A site built largely from loops poses a mixed chemical problem: a binder must cover exposed nonpolar side chains while finding partners for the charges and backbone groups it takes out of water. The site in this case belonged to a bacterial phosphatase of the PAP2 family, and the starting design was a minibinder of 91 residues.

Target sequence: MSEFWLFLSNLGDSRWLLPMAMVLLLALPRSEARFKRRWALAIAATAGLTLASKLAFMGWGLGIQRLDFTGISGHAAMSSAVYPVVGILLATAFRSRAYFGAAAGVGLAVAIAASRLPLHAHSLAEVMAGLALGLASSAWVLRCGLPTERIPTWAMGAAVMAGLALPLAVPELHTHRFVIALAKLLSGRTTVFEHF

Starting binder sequence: MSIDEAIALVRELRAKSSDPEVIKQLTDLEASLLATKREYPGAQGYMPAPQGKFLFRIMSENLPEYVASNPEVRAKFEEMKMNIERAKYAQ

Modelled complex:
Amino acid sequence: MSEFWLFLSNLGDSRWLLPMAMVLLLALPRSEARFKRRWALAIAATAGLTLASKLAFMGWGLGIQRLDFTGISGHAAMSSAVYPVVGILLATAFRSRAYFGAAAGVGLAVAIAASRLPLHAHSLAEVMAGLALGLASSAWVLRCGLPTERIPTWAMGAAVMAGLALPLAVPELHTHRFVIALAKLLSGRTTVFEHF
Amino acid sequence: MSIDEAIALVRELRAKSSDPEVIKQLTDLEASLLATKREYPGAQGYMPAPQGKFLFRIMSENLPEYVASNPEVRAKFEEMKMNIERAKYAQ
């Protein structure tokens, strides 16, 4: 069962999610420029707030002890910002109803967020904060209008390939080490705060 | 474990140690934790990584029998162990 949770958790890795989303953003036609702009902003804001929460904790110890909270879960936040929109894009490509696609995407994001708990990667509070943030951002994107144009099948394949290529080229430590380095730079500290 | 709980634990462990080197290490750690608390008053409840790792090492390597025999101290040790493992998977 742990292999199942680990596989599911890997679908929420930003090194997979971000290249996939980037390819899909580039593949959307200029007639969908408003949708593209909103989704890009939603992803950037979600990533930025998630990063900011981790930096606040690592640099200045700003967490919530009572909730076992040391930063927003990136897997939960990014999955819920990306997958509901991806679900819509897939539903449109296969001539299915958009809200079924959104629901499938939300379900996957919730499953990915839930996977962080049995893997002991995050507290419930961190996971719930991530889901709240990411779902709010994707809901914002979708309330401003659904895309009507289908993305080409090759774009879906390219998105999958881009998402697969980046994790193979970049070690897992790269993301965590980057956040640590940035926390040290911004705080002026030589060490970061951690949860013990 | 909060920084206040860590300070209290360091004081308890120092009181129970008879090894002068361990007593010195715990005294230095207490001073470091108090300095952190003064410098970062908004960080109540958390501590920098070297301080927490050092406390964990002293408990595991220098005072393992006291940790094993004292239920409250053992519980804090197991909490630290769990949180250290969780940090490996946080992203």

All structures and binding outcomes described here were computed rather than measured. Each mutant was made by changing the binder in the best design so far, and was discarded unless predicted to improve on it.

## Mutant 1

The predicted verdict on arginine in place of Met47 and asparagine in place of Ala90 was greatly reduced binding. Met47 had paired its backbone with that of target Glu194, whereas Ala90 had only grazed the target. The mutant could not be placed reliably, so the cause remained unclear.

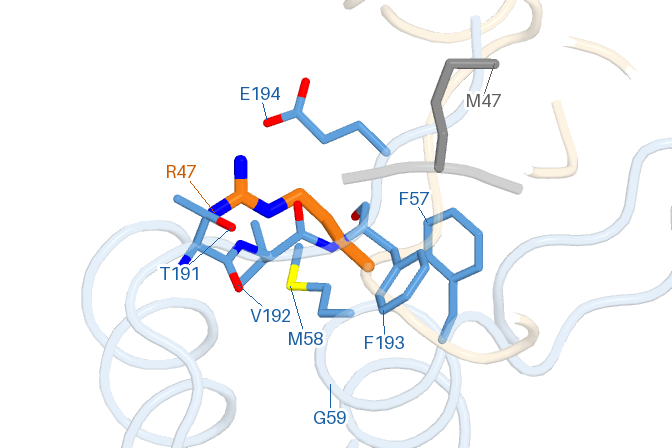
Arginine (orange) in place of Met47 (gray), overlaid on the earlier pose near target Val192, Phe193 and Glu194 (blue). These views use one predicted model apiece and draw its polar contacts as dashes; some don't hold up in repeat predictions, and the text doesn't count them.

## Mutant 2

Per the model, phenylalanine in place of Glu79 and serine in place of Gln91 probably impaired recognition of the target. The new ring lay against target Phe196, but binder Asn83 lost its hydrogen bond to that residue's backbone. Ser91 kept a backbone hydrogen bond to target Lys54 while giving up target His122 and His75. These losses may have outweighed the added packing.

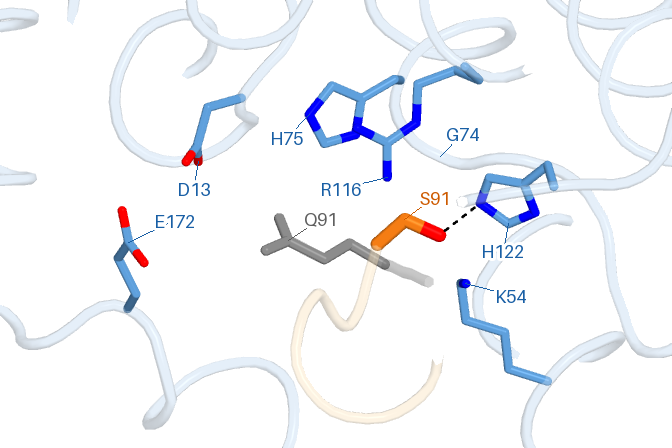
Serine in place of Gln91, with target Lys54, His75 and His122.

## Mutant 3

The model suggested that valine in place of Met1, serine in place of Tyr46 and methionine in place of Ala49 severely hindered recognition. No dependable bound structure emerged. Tyr46 had nestled among target residues including Phe57, Thr70 and His195 and had hydrogen-bonded to the target backbone. Serine could hardly fill that space, although the other changes may also have hurt.

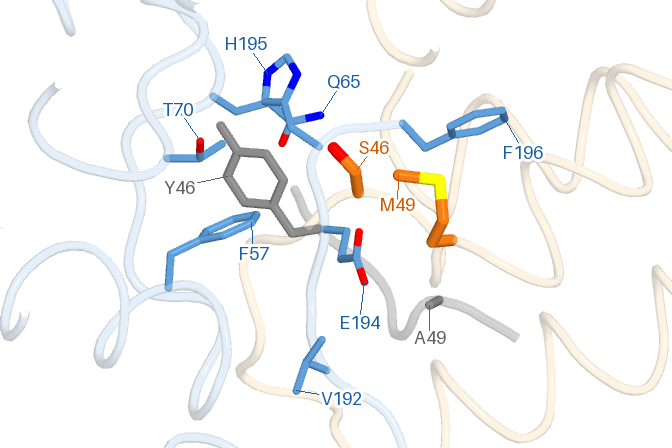
Serine in place of Tyr46 and methionine in place of Ala49, with target Phe57, Val192 and Glu194.

## Mutant 4

Within the binder, isoleucine in place of Tyr46 and leucine in place of Gln91 sharply decreased predicted affinity. The binder's placement was again uncertain. Isoleucine is nonpolar but has neither the flat ring nor the hydroxyl of tyrosine, so hydrophobicity alone may not have sufficed at position 46. Leucine's share in the loss could not be separated.

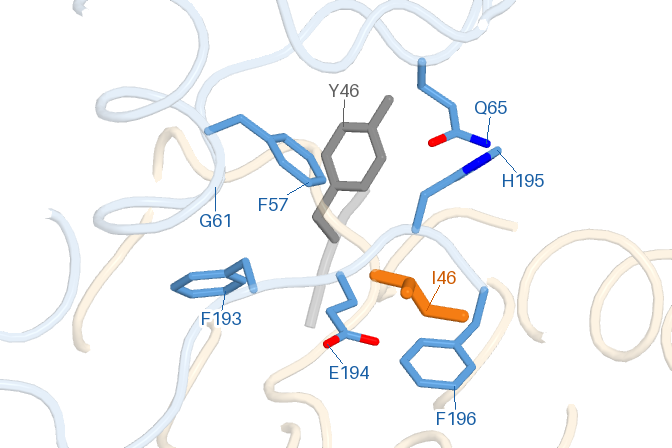
Isoleucine in place of Tyr46, with target Phe57, Gln65 and His195.

## Mutant 5

Isoleucine in place of Met1, proline in place of Arg86 and tyrosine in place of Gln91 badly compromised computed affinity. The model found no convincing complex. Arg86 had formed a salt bridge with target Asp68 and rested against target His120, Ala121 and His122. Proline removes that charge and tends to disrupt helices, either of which could have contributed.

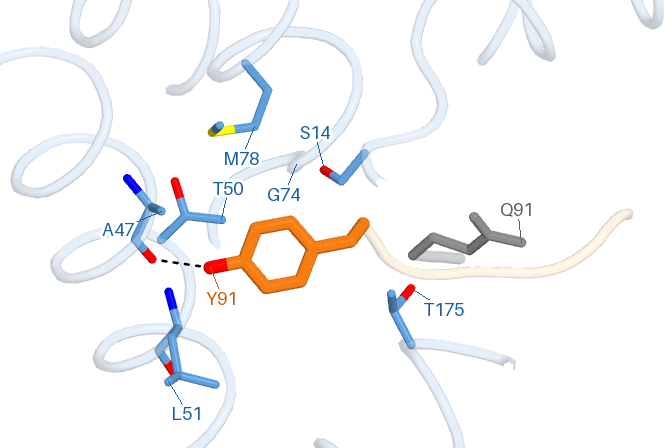
Tyrosine in place of Gln91, with target Thr50, Leu51 and Met78.

## Mutant 6

Aspartate in place of Pro50 and asparagine in place of Lys53 were flagged by the model for a possible affinity gain. Asp50 preserved proline's contact with target Thr191 and added a hydrogen bond to it, while Asn53 touched target Phe196 as lysine had. A carboxylate is a good acceptor for a threonine hydroxyl, which may have helped, but neither change was tested alone. Both were carried forward.

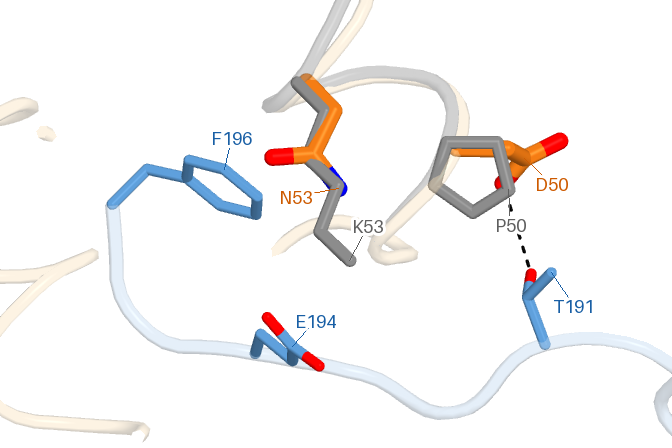
Aspartate in place of Pro50 and asparagine in place of Lys53, with target Thr191, Glu194 and Phe196.

## Mutant 7

For arginine in place of Tyr40 and leucine in place of Ile84, the computed verdict was reduced binding. Tyr40 had leaned on target Trp60 and Phe193 and hydrogen-bonded to target Arg189. Arginine kept only the phenylalanine contact and brought a positive charge close to the target arginine, probably causing repulsion. Leu84 still met target Phe196.

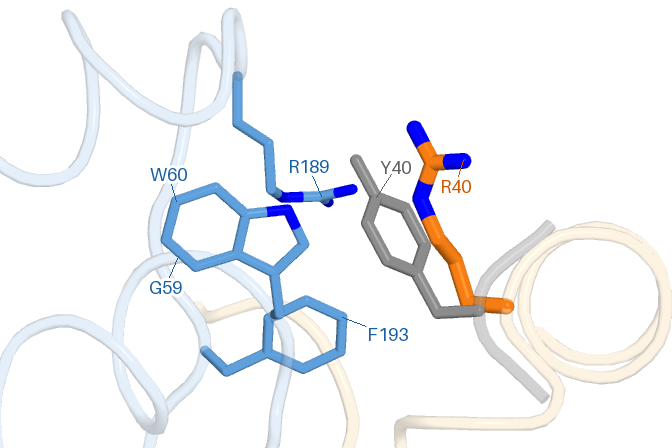
Arginine in place of Tyr40, with target Trp60, Arg189 and Phe193.

## Mutant 8

According to the model, glutamate in place of Asp50 and serine in place of Asn83 probably impaired recognition severely. The longer glutamate touched target Thr191 but no longer hydrogen-bonded to it, and Ser83 stayed against target His195 and Phe196. Such modest differences did not explain so large a loss.

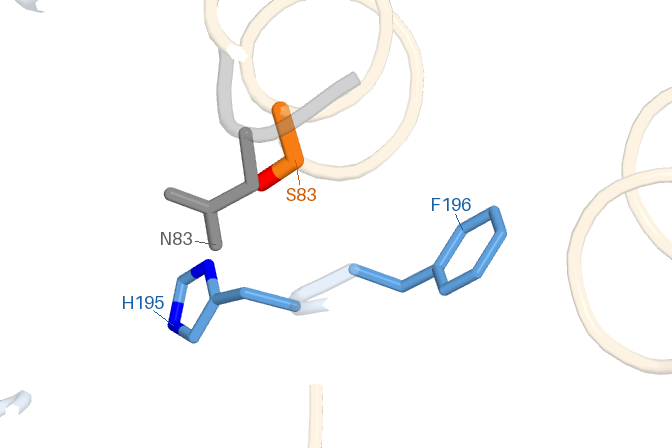
Serine in place of Asn83, with target His195 and Phe196.

## Mutant 9

The model suggested that threonine in place of Ser2 and methionine in place of Ile84 enhanced recognition. Neither changed partners: Thr2 brushed target Gln65, and Met84 lay against target Phe196. Elsewhere, binder Gln44 gained contact with target Gly63 and a backbone hydrogen bond to target Gln65. Flexible, unbranched methionine may have let the interface settle differently. Both changes were kept.

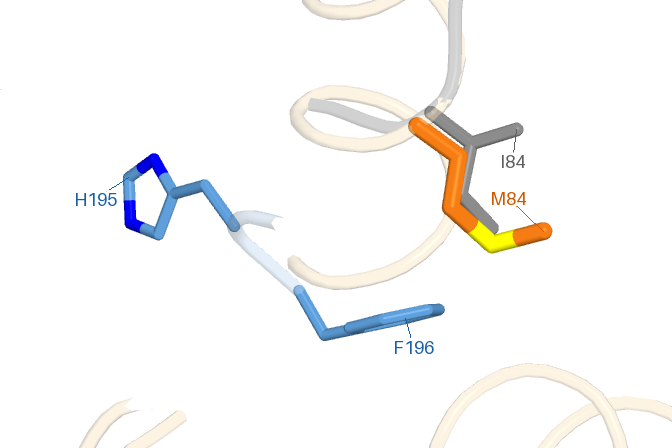
Methionine in place of Ile84, with target His195 and Phe196.

## Mutant 10

Leucine in place of Met47 and serine in place of Asn83 greatly decreased the binder's predicted affinity. Leucine reproduced methionine's contacts. The shorter Ser83, however, traded a hydrogen bond to the backbone of target Phe196 for one to target His195, and binder Gln44 lost its new contacts. Serine's presence in a second large loss cast suspicion on position 83.

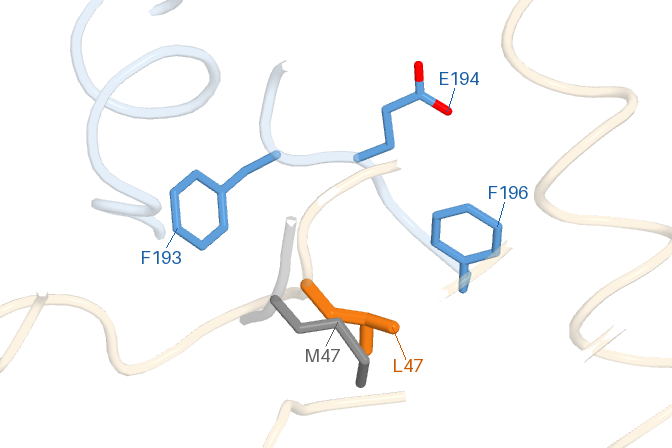
Leucine in place of Met47, with target Phe193, Glu194 and Phe196.

## Mutant 11

Histidine in place of Gly45, glutamine in place of Asn83 and tyrosine in place of Arg86 heavily compromised modelled affinity. His45 hydrogen-bonded to target Gln65, but neighbouring binder Gln44 lost its hold. Gln83 switched its hydrogen bond from target Phe196 to His195. Neutral Tyr86 could not replace arginine's salt bridges, by then to both Asp68 and Glu126 of the target, which was plausibly costly.

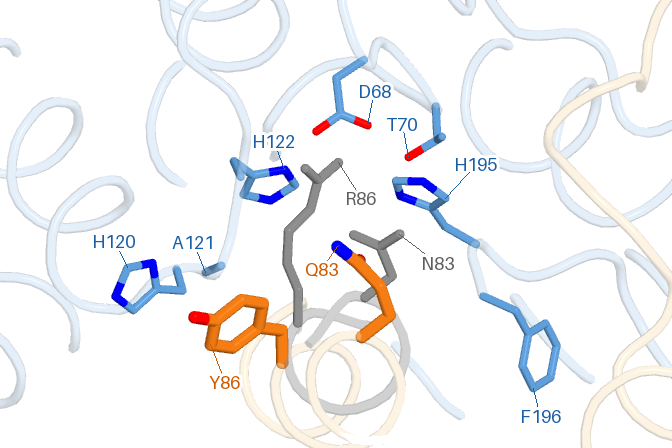
Tyrosine in place of Arg86 and glutamine in place of Asn83, with target Asp68, His120, His195 and Phe196.

## Mutant 12

The model flagged tryptophan in place of Tyr40, glutamine in place of Asn83 and leucine in place of Arg86 for a possible large affinity loss. Trp40 retained the aromatic packing but not the hydrogen bond to target Arg189. Gln83 again missed the backbone of target Phe196, and Leu86 formed no salt bridge. Packing apparently could not compensate for these polar interactions.

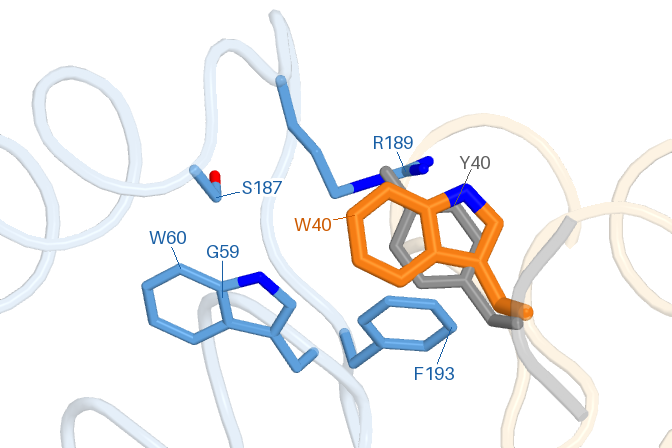
Tryptophan in place of Tyr40, with target Trp60, Arg189 and Phe193.

## Mutant 13

The predicted verdict on glycine in place of Met1, tryptophan in place of Ala49 and histidine in place of Asp50 was much weaker binding. Ala49 had sat close enough to pair its backbone with that of target Val192, so a bulky indole may not have fitted. Without a trustworthy structure for the mutant, this remained conjecture.

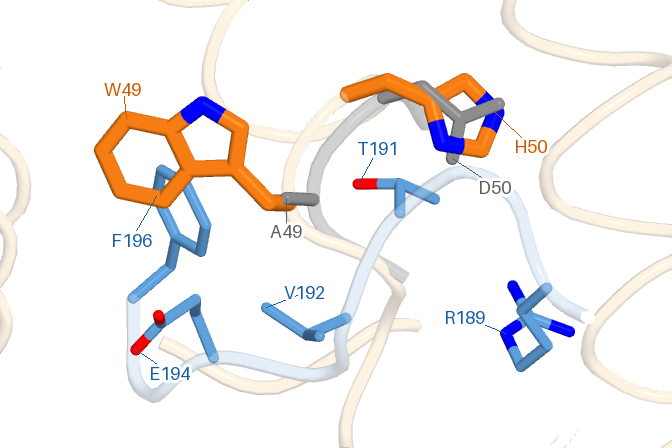
Tryptophan in place of Ala49 and histidine in place of Asp50, with target Thr191, Val192 and Glu194.

## Mutant 14

Per the model, alanine in place of Pro48, aspartate in place of Asn83 and leucine in place of Arg86 probably weakened recognition greatly. Ala48 scarcely reached target Arg189 and Phe193, against which proline had rested. Asp83, lacking an amide donor, did not bond to the backbone of target Phe196, and Leu86 forfeited the salt bridges. The damage may therefore have been cumulative.

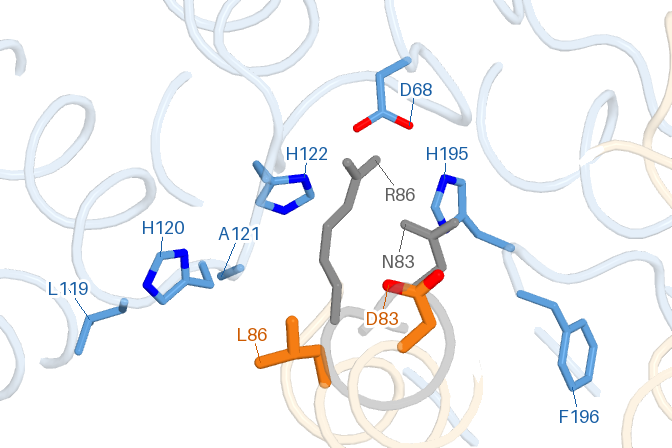
Leucine in place of Arg86 and aspartate in place of Asn83, with target Asp68, His120, His195 and Phe196.

## Mutant 15

The model suggested that glycine in place of Gln44, aspartate in place of Pro48 and isoleucine in place of Tyr89 enhanced recognition. Asp48 formed a salt bridge with target Arg189, and Gly44 paired its backbone with that of target Gly61. Ile89 stayed against target Ala121 but lost a backbone hydrogen bond to target Arg116, while binder Asp50 lost its bond to target Thr191. Complementary charge and a more pliable loop may together have outweighed these losses. All three changes were carried forward.

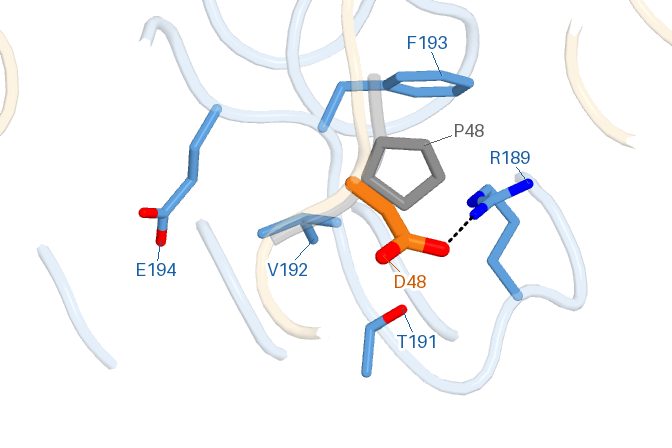
Aspartate in place of Pro48, with target Arg189, Thr191 and Phe193.

## Mutant 16

Glutamine in place of Tyr46 and isoleucine in place of Arg86 steeply decreased the binder's expected affinity. Gln46 still reached target Phe57 and Gln65 but lost target Gly63, Thr70 and His195, and binder Gly44 and Gly45 lost their backbone hydrogen bonds. Ile86 could not pair with target Asp68. Two anchoring points were probably weakened at once.

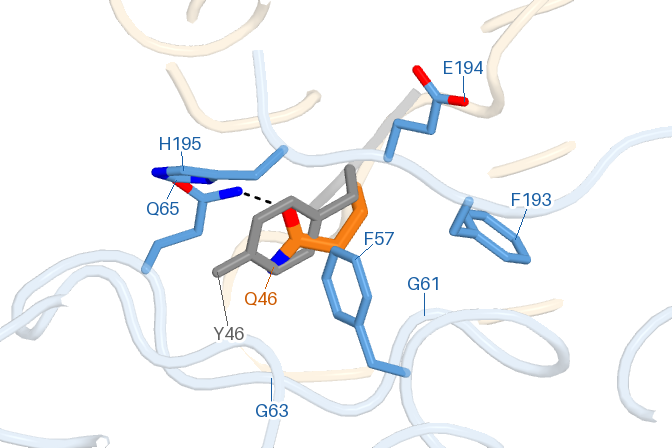
Glutamine in place of Tyr46, with target Phe57, Gln65 and His195.

## What the predictions favored

The best design overall was mutant 15, predicted to bind far better than the starting design. It had acquired Thr2, Gly44, Asp48, Asp50, Asn53, Met84 and Ile89.

Final binder sequence: MTIDEAIALVRELRAKSSDPEVIKQLTDLEASLLATKREYPGAGGYMDADQGNFLFRIMSENLPEYVASNPEVRAKFEEMKMNMERAKIAQ

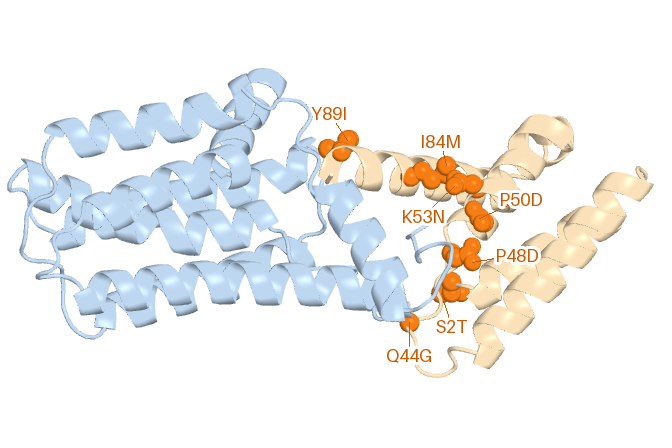
The final complex, with the target pale blue, the binder pale orange and side chains that differ from the start as orange spheres.

Because changes always came in groups, the preference at any one position was an inference. The predictions favored three binder anchors: tyrosine at 46 for broad packing and a hydrogen bond to the target backbone, asparagine at 83 beside target His195 and Phe196, and arginine at 86 opposite target Asp68. Every mutant that replaced one of them was predicted to bind far worse.

Around these anchors, the predictions favored tyrosine at 40 and an acidic residue at 48 to engage target Arg189, aspartate at 50 by target Thr191, and methionine at 84 against target Phe196. Binder Gly44, Gly45, Met47 and Ala49 supplied backbone hydrogen bonds. The features to avoid were positive charge beside target Arg189, bulk at binder position 49, loss of the aromatic ring at 46, even conservative replacements at 83, and a neutral side chain at 86.